Scientist: This site on a PqqD family protein from Halobacteriovorax mixes greasy side chains with charged and polar ones, across helices and a strand. How does a nanobody cover the former without leaving the latter unpaired?

The target is: MFIKRGHYNKERTTDRSNPILNNPEGKSFQVTYMSAFIWEALDGETSINEISQKIEETSKVDKPELSNIVESIVHQLRDVGLVGRIG

The starting nanobody is: QVQLVESGGGLVQPGGSLRLSCAASGIRVKYRTVGWYRQAPGKQRELVARSIVSTIIEYADSVKGRFTISRDNDKSTVYLQMNSLKPEDTAVYYCNIRNIGIKTDGSDDSWGQGTQVTVSS

Folding the sequences together gives this model.
């Protein structure tokens, strides 16, 4: 199971491009809205498959490889300290 | 640091085949978008093949059915199999690796030095 680490950078500007997340070491990373959504959903109890299903339900595009994309993003977020593994 | 080293280029006759390799160090190709680009003299660099994840693959129209991108995650290596080569495939071919949906420190992608492919009678 995966759990988010760090926090959303509290930007006051109306930046509609890409959110910024800070890891626990204070480094900032610009991410897409999809990556931020996945990160926010990682609470230690929600699986990659469940997150993929939620994205599919709210998306107009039915992508059979969506869980592979979500998994890839989770591991990249983990590589930079924005996601931890429990269990 | 990240280093990408292309190899496998050379001189080949029309109709021939070459297999390009891109050895990655300091980065894993697993979980990343990998691609091959090419640049002919006097032209802009253009996409040849891209593998966003292992199952989402895009090819330029001019190479569809002739070229195949693949990767070996355990060896951190990306390949481009080029069959039925034509003179218009002559170019320097570059390997590219980039993240999906996240920018890391510095650059969000990495490039190799390129390998020359020349298709000539």
């Amino acid at each position: 199971m995966f759990i988010k680490r760090g926090h959303y950078n509290k930007e006051r500007t109306t930046d509609r491009s890409n959110p910024i997340l800070n890891n626990p070491e204070g480094k900032s990373f610009q991410v897409t809205y999809m990556s931020a959504f996945i990160w926010e959903a990682l609470d230690g109890e929600t699986s990659i498959n469940e997150i993929s299903q939620k994205i599919e339900e709210t998306s107009k595009v039915d992508k059979p490889e969506l869980s592979n994309i979500v998994e890839s993003i989770v591991h990249q977020l983990r590589d930079v300290g924005l996601v931890g593994r429990i269990g | 640091q990240v280093q990408l080293v292309e190899s496998g280029g050379g001189l080949v006759q029309p109709g021939g085949s070459l297999r390009l390799s891109c050895a990655a160090s300091g980065i894993r190709v697993k979980y990343r978008t990998v691609g091959w680009y090419r640049q002919a003299p006097g032209k802009q660099r253009e996409l040849v093949a891209r593998s966003i994840v292992s199952t989402i693959i895009e090819y330029a129209d001019s190479v569809k059915g002739r070229f195949t991108i693949s990767r070996d995650n355990d060896k951190s290596t990306v390949y481009l199999q080029m069959n039925s080569l034509k003179p218009e495939d002559t170019a320097v071919y570059y390997c590219n690796i980039r993240n999906i949906g996240i920018k890391t420190d510095g650059s969000d992608d990495s490039w190799g030095q390129g390998t020359q492919v020349t298709v000539s009678s």

Colleague: Its CDR1 and CDR2 loops meet a target helix, while CDR3 also reaches the strand. Numbering is sequential along each chain. All structures and binding effects here are computed predictions, not measurements.

Scientist: What do R28N and Y31K do in CDR1?

Colleague: The variant ranks worse. Arg28 grazes the target's Asp79, and Tyr31 lies against its Glu71, Ser72 and His75. With a charge and a ring removed together, no reliable pose emerges, and either swap could be responsible.

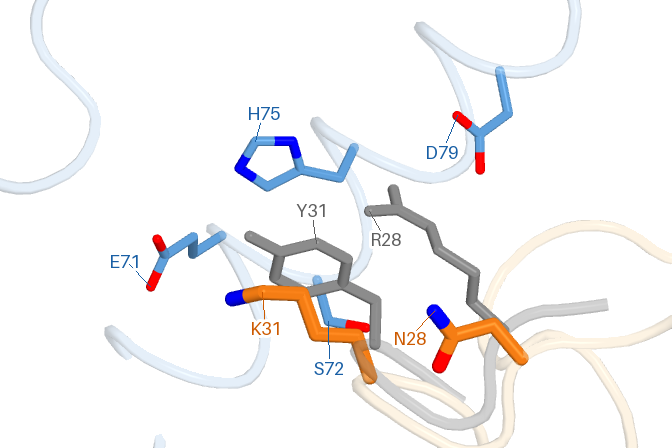
Y31K and R28N near Glu71, Ser72, His75 and Asp79, with old side chains gray, new ones orange and target residues blue. In every panel, a dashed line is a polar contact in that particular model; the text counts only contacts that most of the models share.

Scientist: And I52T in CDR2?

Colleague: It is predicted to boost binding and becomes the running best. Neither side chain holds a target contact, but neighboring Val53 and Ser54 gain packing on the target's Ser72 and Glu65. Perhaps threonine lets the loop settle differently.

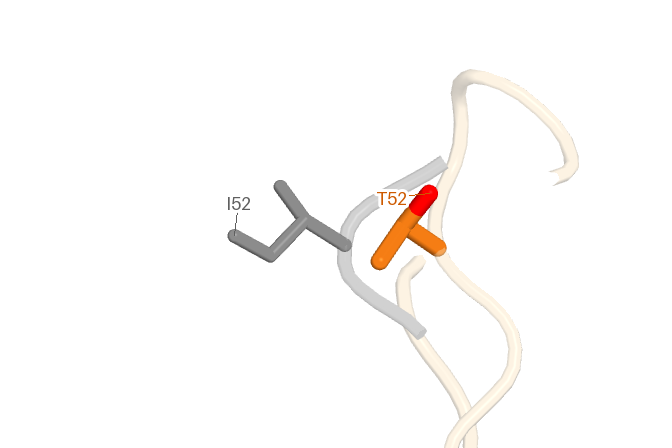
I52T, with no target residue close enough to draw.

Scientist: What about V53L in CDR2 with N99A in CDR3?

Colleague: That variant ranks far worse. Val53 rests on the target's Ser72 and Asn99 on its Gln76, but the variant has no dependable pose. Added bulk or the lost amide could explain it.

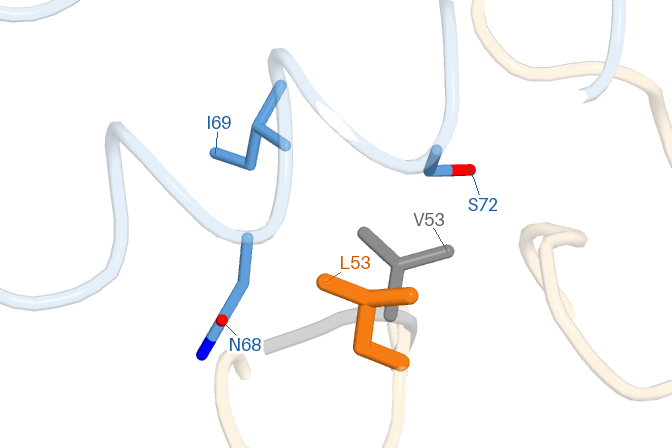
V53L beside target Asn68, Ile69 and Ser72.

Scientist: How does G101S fare in CDR3?

Colleague: It is predicted to diminish binding. Serine keeps glycine's backbone hydrogen bonds to the target's Thr32 and Ser35, adding contacts with Ile73 and Gln76. However, the binder's Ile102 loses the target's Phe29 and Val31, so even a small side chain may displace the loop.

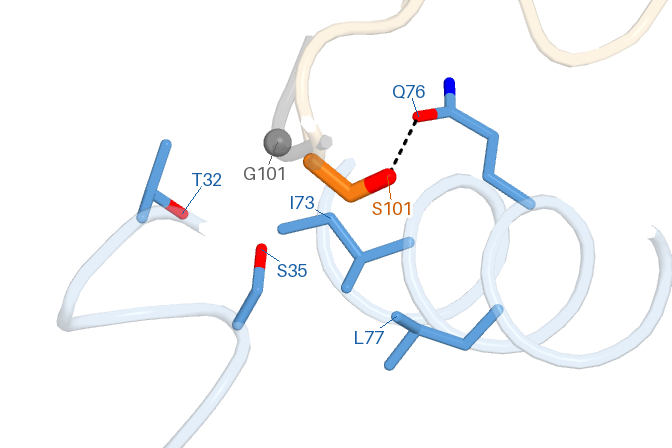
G101S among target Thr32, Ser35, Ile73, Gln76 and Leu77.

Scientist: Suppose V53L comes with I100S in CDR3?

Colleague: Binding is much less likely, by the model, and the pose is uncertain. Ile100 covers the target's Ile69 and Ile73, which small, polar serine would do poorly. Still, V53L is never tested alone and may contribute.

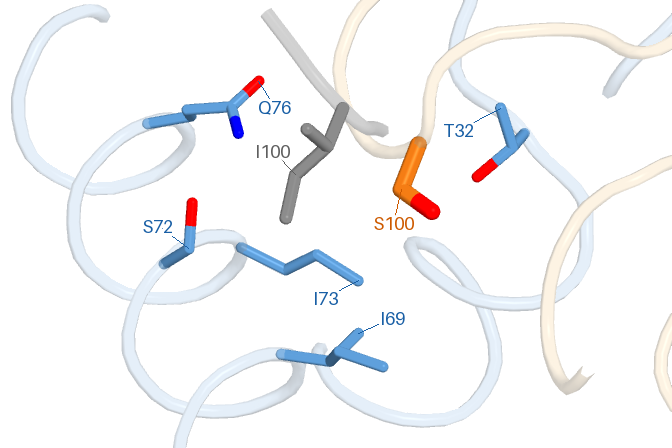
I100S near target Thr32, Ile69, Ser72, Ile73 and Gln76.

Scientist: What of Y31R with I56Y in CDR2?

Colleague: The pair is predicted to be very harmful, leaving no trustworthy pose. In the running best, Tyr31 both packs and hydrogen-bonds against the target's His75, whereas Ile56 only brushes its Glu65. I suspect the lost ring, though the swaps aren't separated.

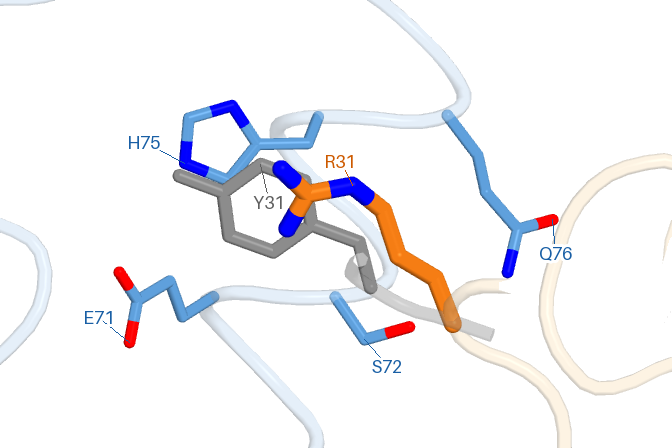
Y31R beside target Glu71, Ser72, His75 and Gln76.

Scientist: And G101Q?

Colleague: It ranks far worse, with no credible placement. Glycine's backbone lies close against the target's Thr32 and Ser35, probably leaving too little room for glutamine.

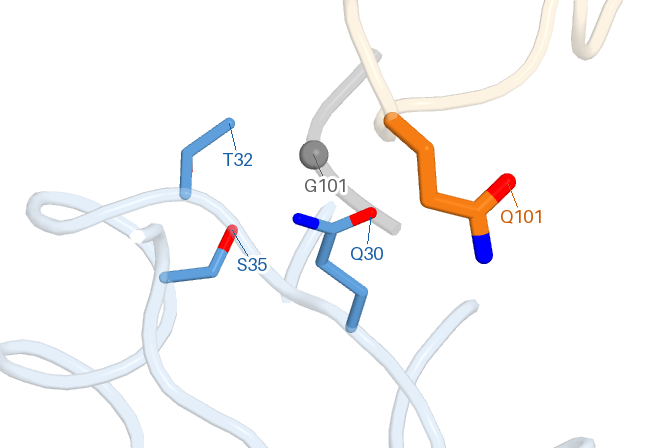
G101Q laid onto the earlier pose, near target Gln30, Thr32 and Ser35.

Scientist: What happens with S54I in CDR2?

Colleague: Predicted binding diminishes sharply. Ser54 sits against the target's Glu65, and with isoleucine the model finds no convincing pose. A branched hydrocarbon may crowd that carboxylate or shield it from water.

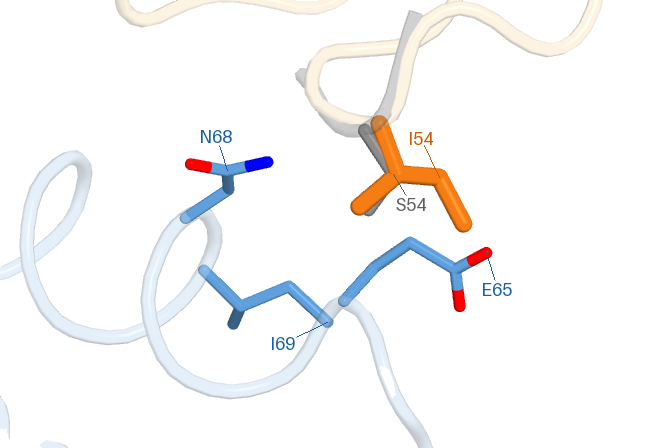
S54I beside target Glu65, Asn68 and Ile69.

Scientist: How about I102Q in CDR3?

Colleague: This variant is far less likely to bind, by the model. Ile102 nestles among the target's Phe29, Val31 and Val80, while glutamine yields no settled pose. Its amide would presumably give up water for a patch offering little hydrogen bonding.

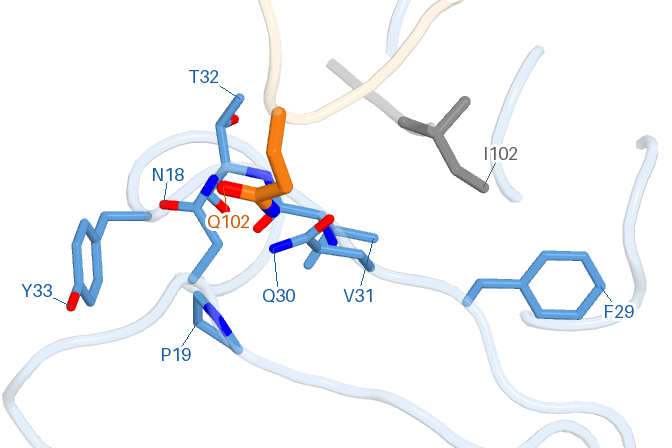
I102Q laid onto the earlier pose, near target Asn18, Phe29, Val31 and Thr32.

Scientist: Take R32A in CDR1 with K103V in CDR3.

Colleague: Together they rank worse. Alanine forfeits Arg32's salt bridge to the target's Asp79. Val103 keeps the backbone bond to the target's Gln30 and adds packing on Val31 and Thr32, but the binder's Ile102 loses Phe29 and Val31. Either swap could cause the decline.

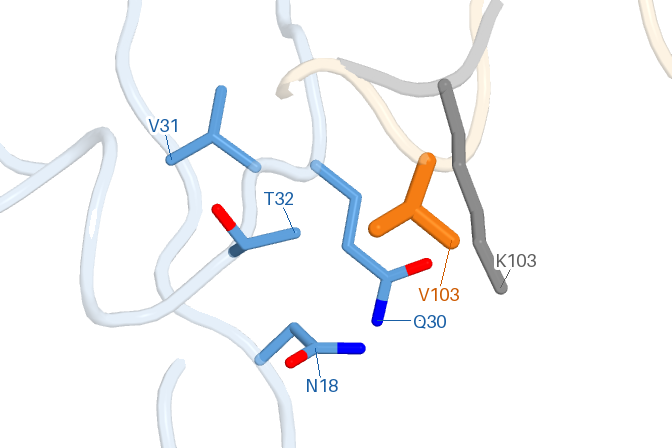
K103V beside target Asn18, Gln30, Val31 and Thr32.

Scientist: What about T33I in CDR1 with D108Y in CDR3?

Colleague: They are predicted to boost binding greatly, and both join Thr52 in the running best. Position 33 makes no steady contact either way. Tyr108 packs against the target's Thr32, which aspartate did not, and Gly101 gains a backbone bond to its Gln76. The ring plausibly helps, but Ile33 could act indirectly.

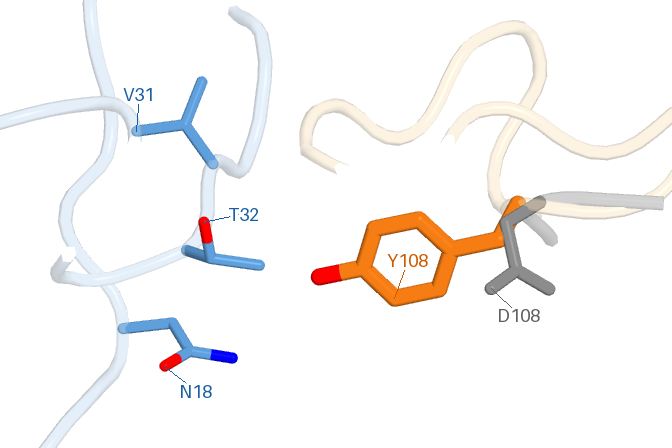
D108Y near target Asn18, Val31 and Thr32.

Scientist: And G101Y?

Colleague: The model finds it very harmful and cannot place the nanobody with confidence. Glycine's backbone now bonds to the target's Thr32, Ser35 and Gln76. Serine, glutamine and tyrosine all rank below it, suggesting a need for its small size or flexibility.

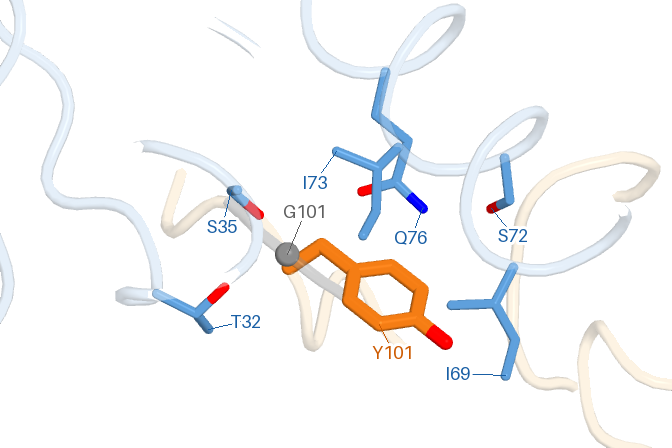
G101Y among target Thr32, Ser35, Ile69, Ser72, Ile73 and Gln76.

Scientist: What does Y108R do?

Colleague: It ranks worse. Tyrosine's packing on the target's Thr32 disappears, and arginine finds no lasting partner. That supports a contribution from the flat ring, which a flexible, charged chain seems unable to replace.

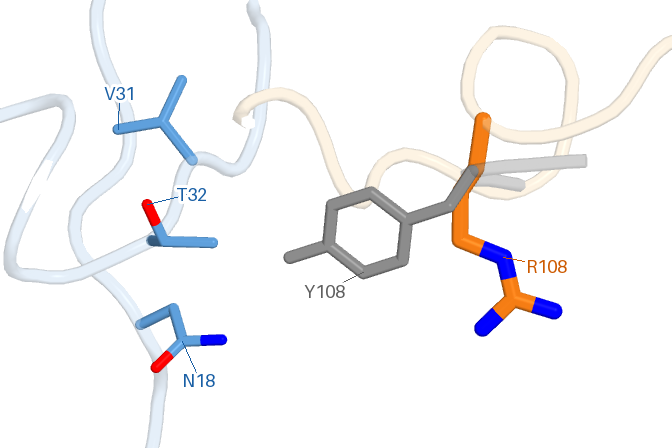
Y108R near target Asn18, Val31 and Thr32.

Scientist: And K103S?

Colleague: The swap is predicted to be harmful. The backbone bond to the target's Gln30 survives, but the packing against it goes. Serine is probably too short to stand in for lysine's hydrocarbon stem.

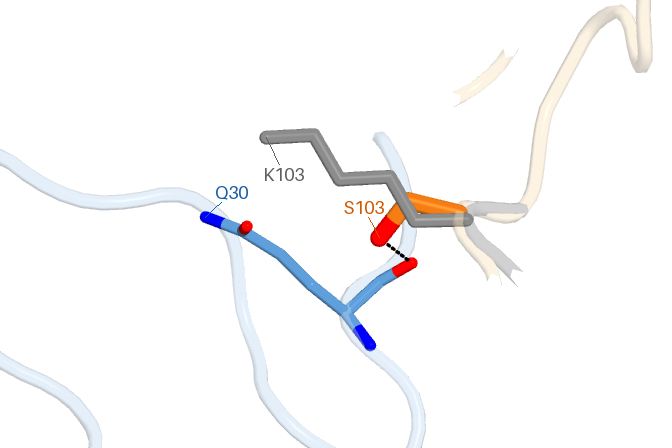
K103S beside target Gln30.

Scientist: How do I56T and N99Q fare together?

Colleague: They are predicted to be harmless but no help, so the running best stands. Thr56 drops a marginal contact with the target's Glu65, while Gln99 packs on its Gln76 as asparagine does. Keeping an amide may preserve that fit.

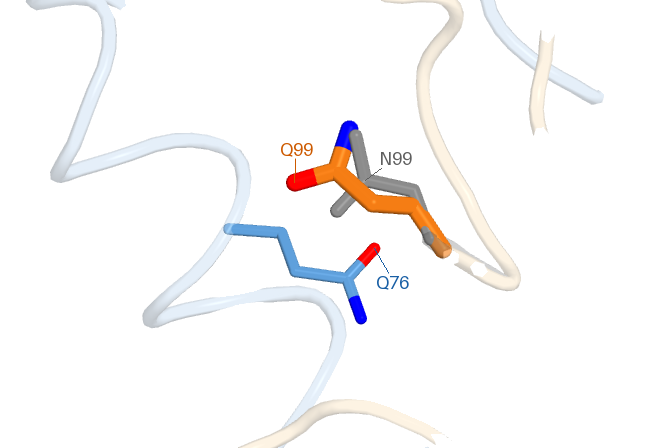
N99Q beside target Gln76.

Scientist: What about Y31H?

Colleague: Binding becomes less likely, by the model. Histidine still lies against the target's Glu71, Ser72 and His75, but lacks tyrosine's hydrogen bond to His75. The binder's Ile100 also loses the target's Ile69. A ring apparently preserves the pose, with tyrosine's reach and hydroxyl fitting better.

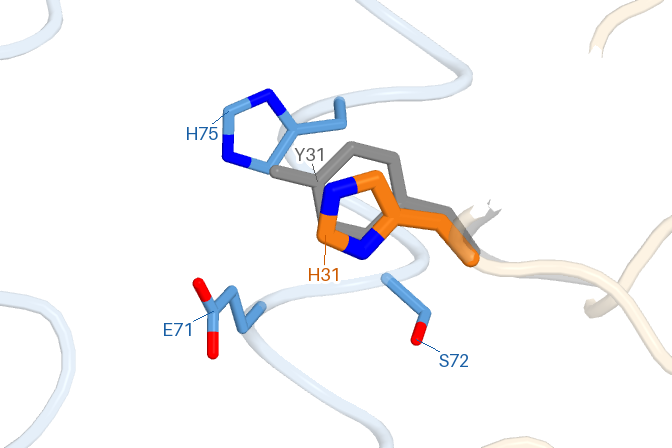
Y31H beside target Glu71, Ser72 and His75.

Scientist: And Y31L with I102K?

Colleague: That variant ranks far worse and has no reliable pose. It removes the ring from the target helix and brings a charge to the target's Phe29, Val31 and Val80. Both positions are sensitive to single swaps, so both may contribute.

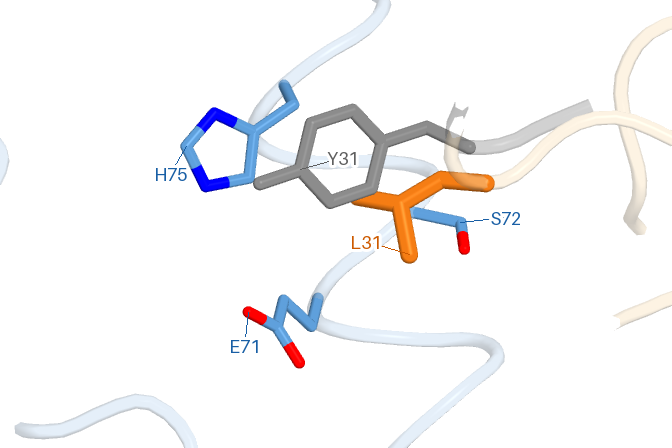
Y31L laid onto the earlier pose, near target Glu71, Ser72 and His75.

Scientist: What does N99H do?

Colleague: It is predicted to diminish binding greatly. Histidine hardly reaches the target's Gln76, where asparagine packs, and the binder's Val53 and Ile100 both lose the target's Ile69. The rigid ring may shift the wider interface.

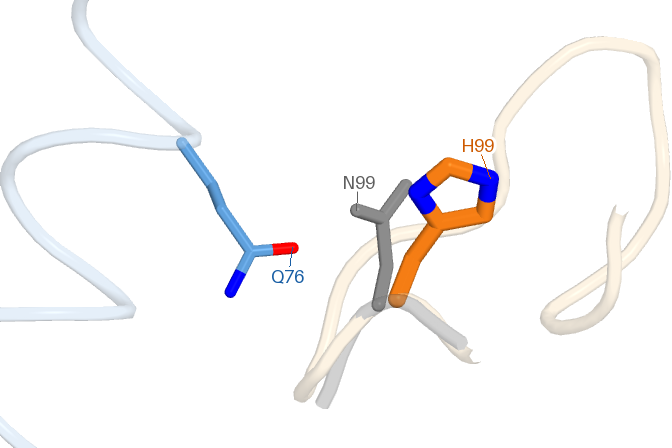
N99H beside target Gln76.

Scientist: Which design comes out best?

Colleague: The one carrying T33I, I52T and D108Y. It ranks far better than the start, with a confidently predicted interface.

Its sequence is: QVQLVESGGGLVQPGGSLRLSCAASGIRVKYRIVGWYRQAPGKQRELVARSTVSTIIEYADSVKGRFTISRDNDKSTVYLQMNSLKPEDTAVYYCNIRNIGIKTDGSYDSWGQGTQVTVSS

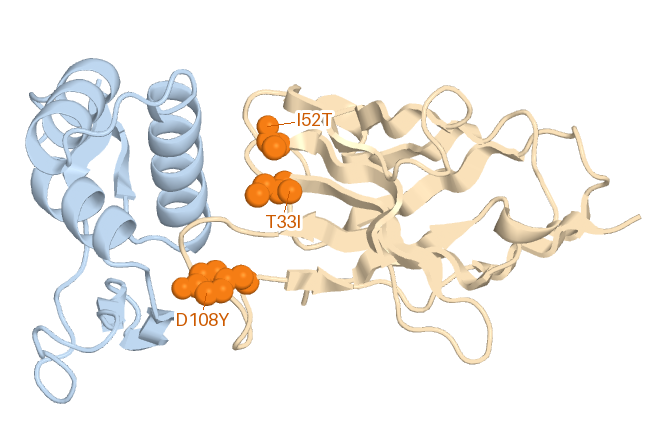
The final complex, with target pale blue, binder pale orange and side chains differing from the start as orange spheres.

Scientist: So what does this target want from a binder?

Colleague: The predictions favor a close-fitting CDR3. Gly101 and Lys103 make backbone bonds to the target's Thr32 and Gln30, with lysine's length adding packing. Hydrophobic Ile100 covers the target's Ile69 and Ile73, and Ile102 its Phe29, Val31 and Val80. An amide at 99 suits the target's Gln76, and Tyr108 its Thr32.

Along the helix, they favor Tyr31 against the target's His75 and small Ser54 by its Glu65. Arg28 and Arg32 form salt bridges to the target's Asp79, and Val53 packs on its Ile69 and Ser72, though none of these three is tested alone. Thr52 seems to help indirectly.

The predictions argue against any side chain at 101, polar or charged groups at 102, greasy bulk at 54, histidine at 99 and replacing either of those tyrosines. Extra contacts at one position can come at a neighbor's expense.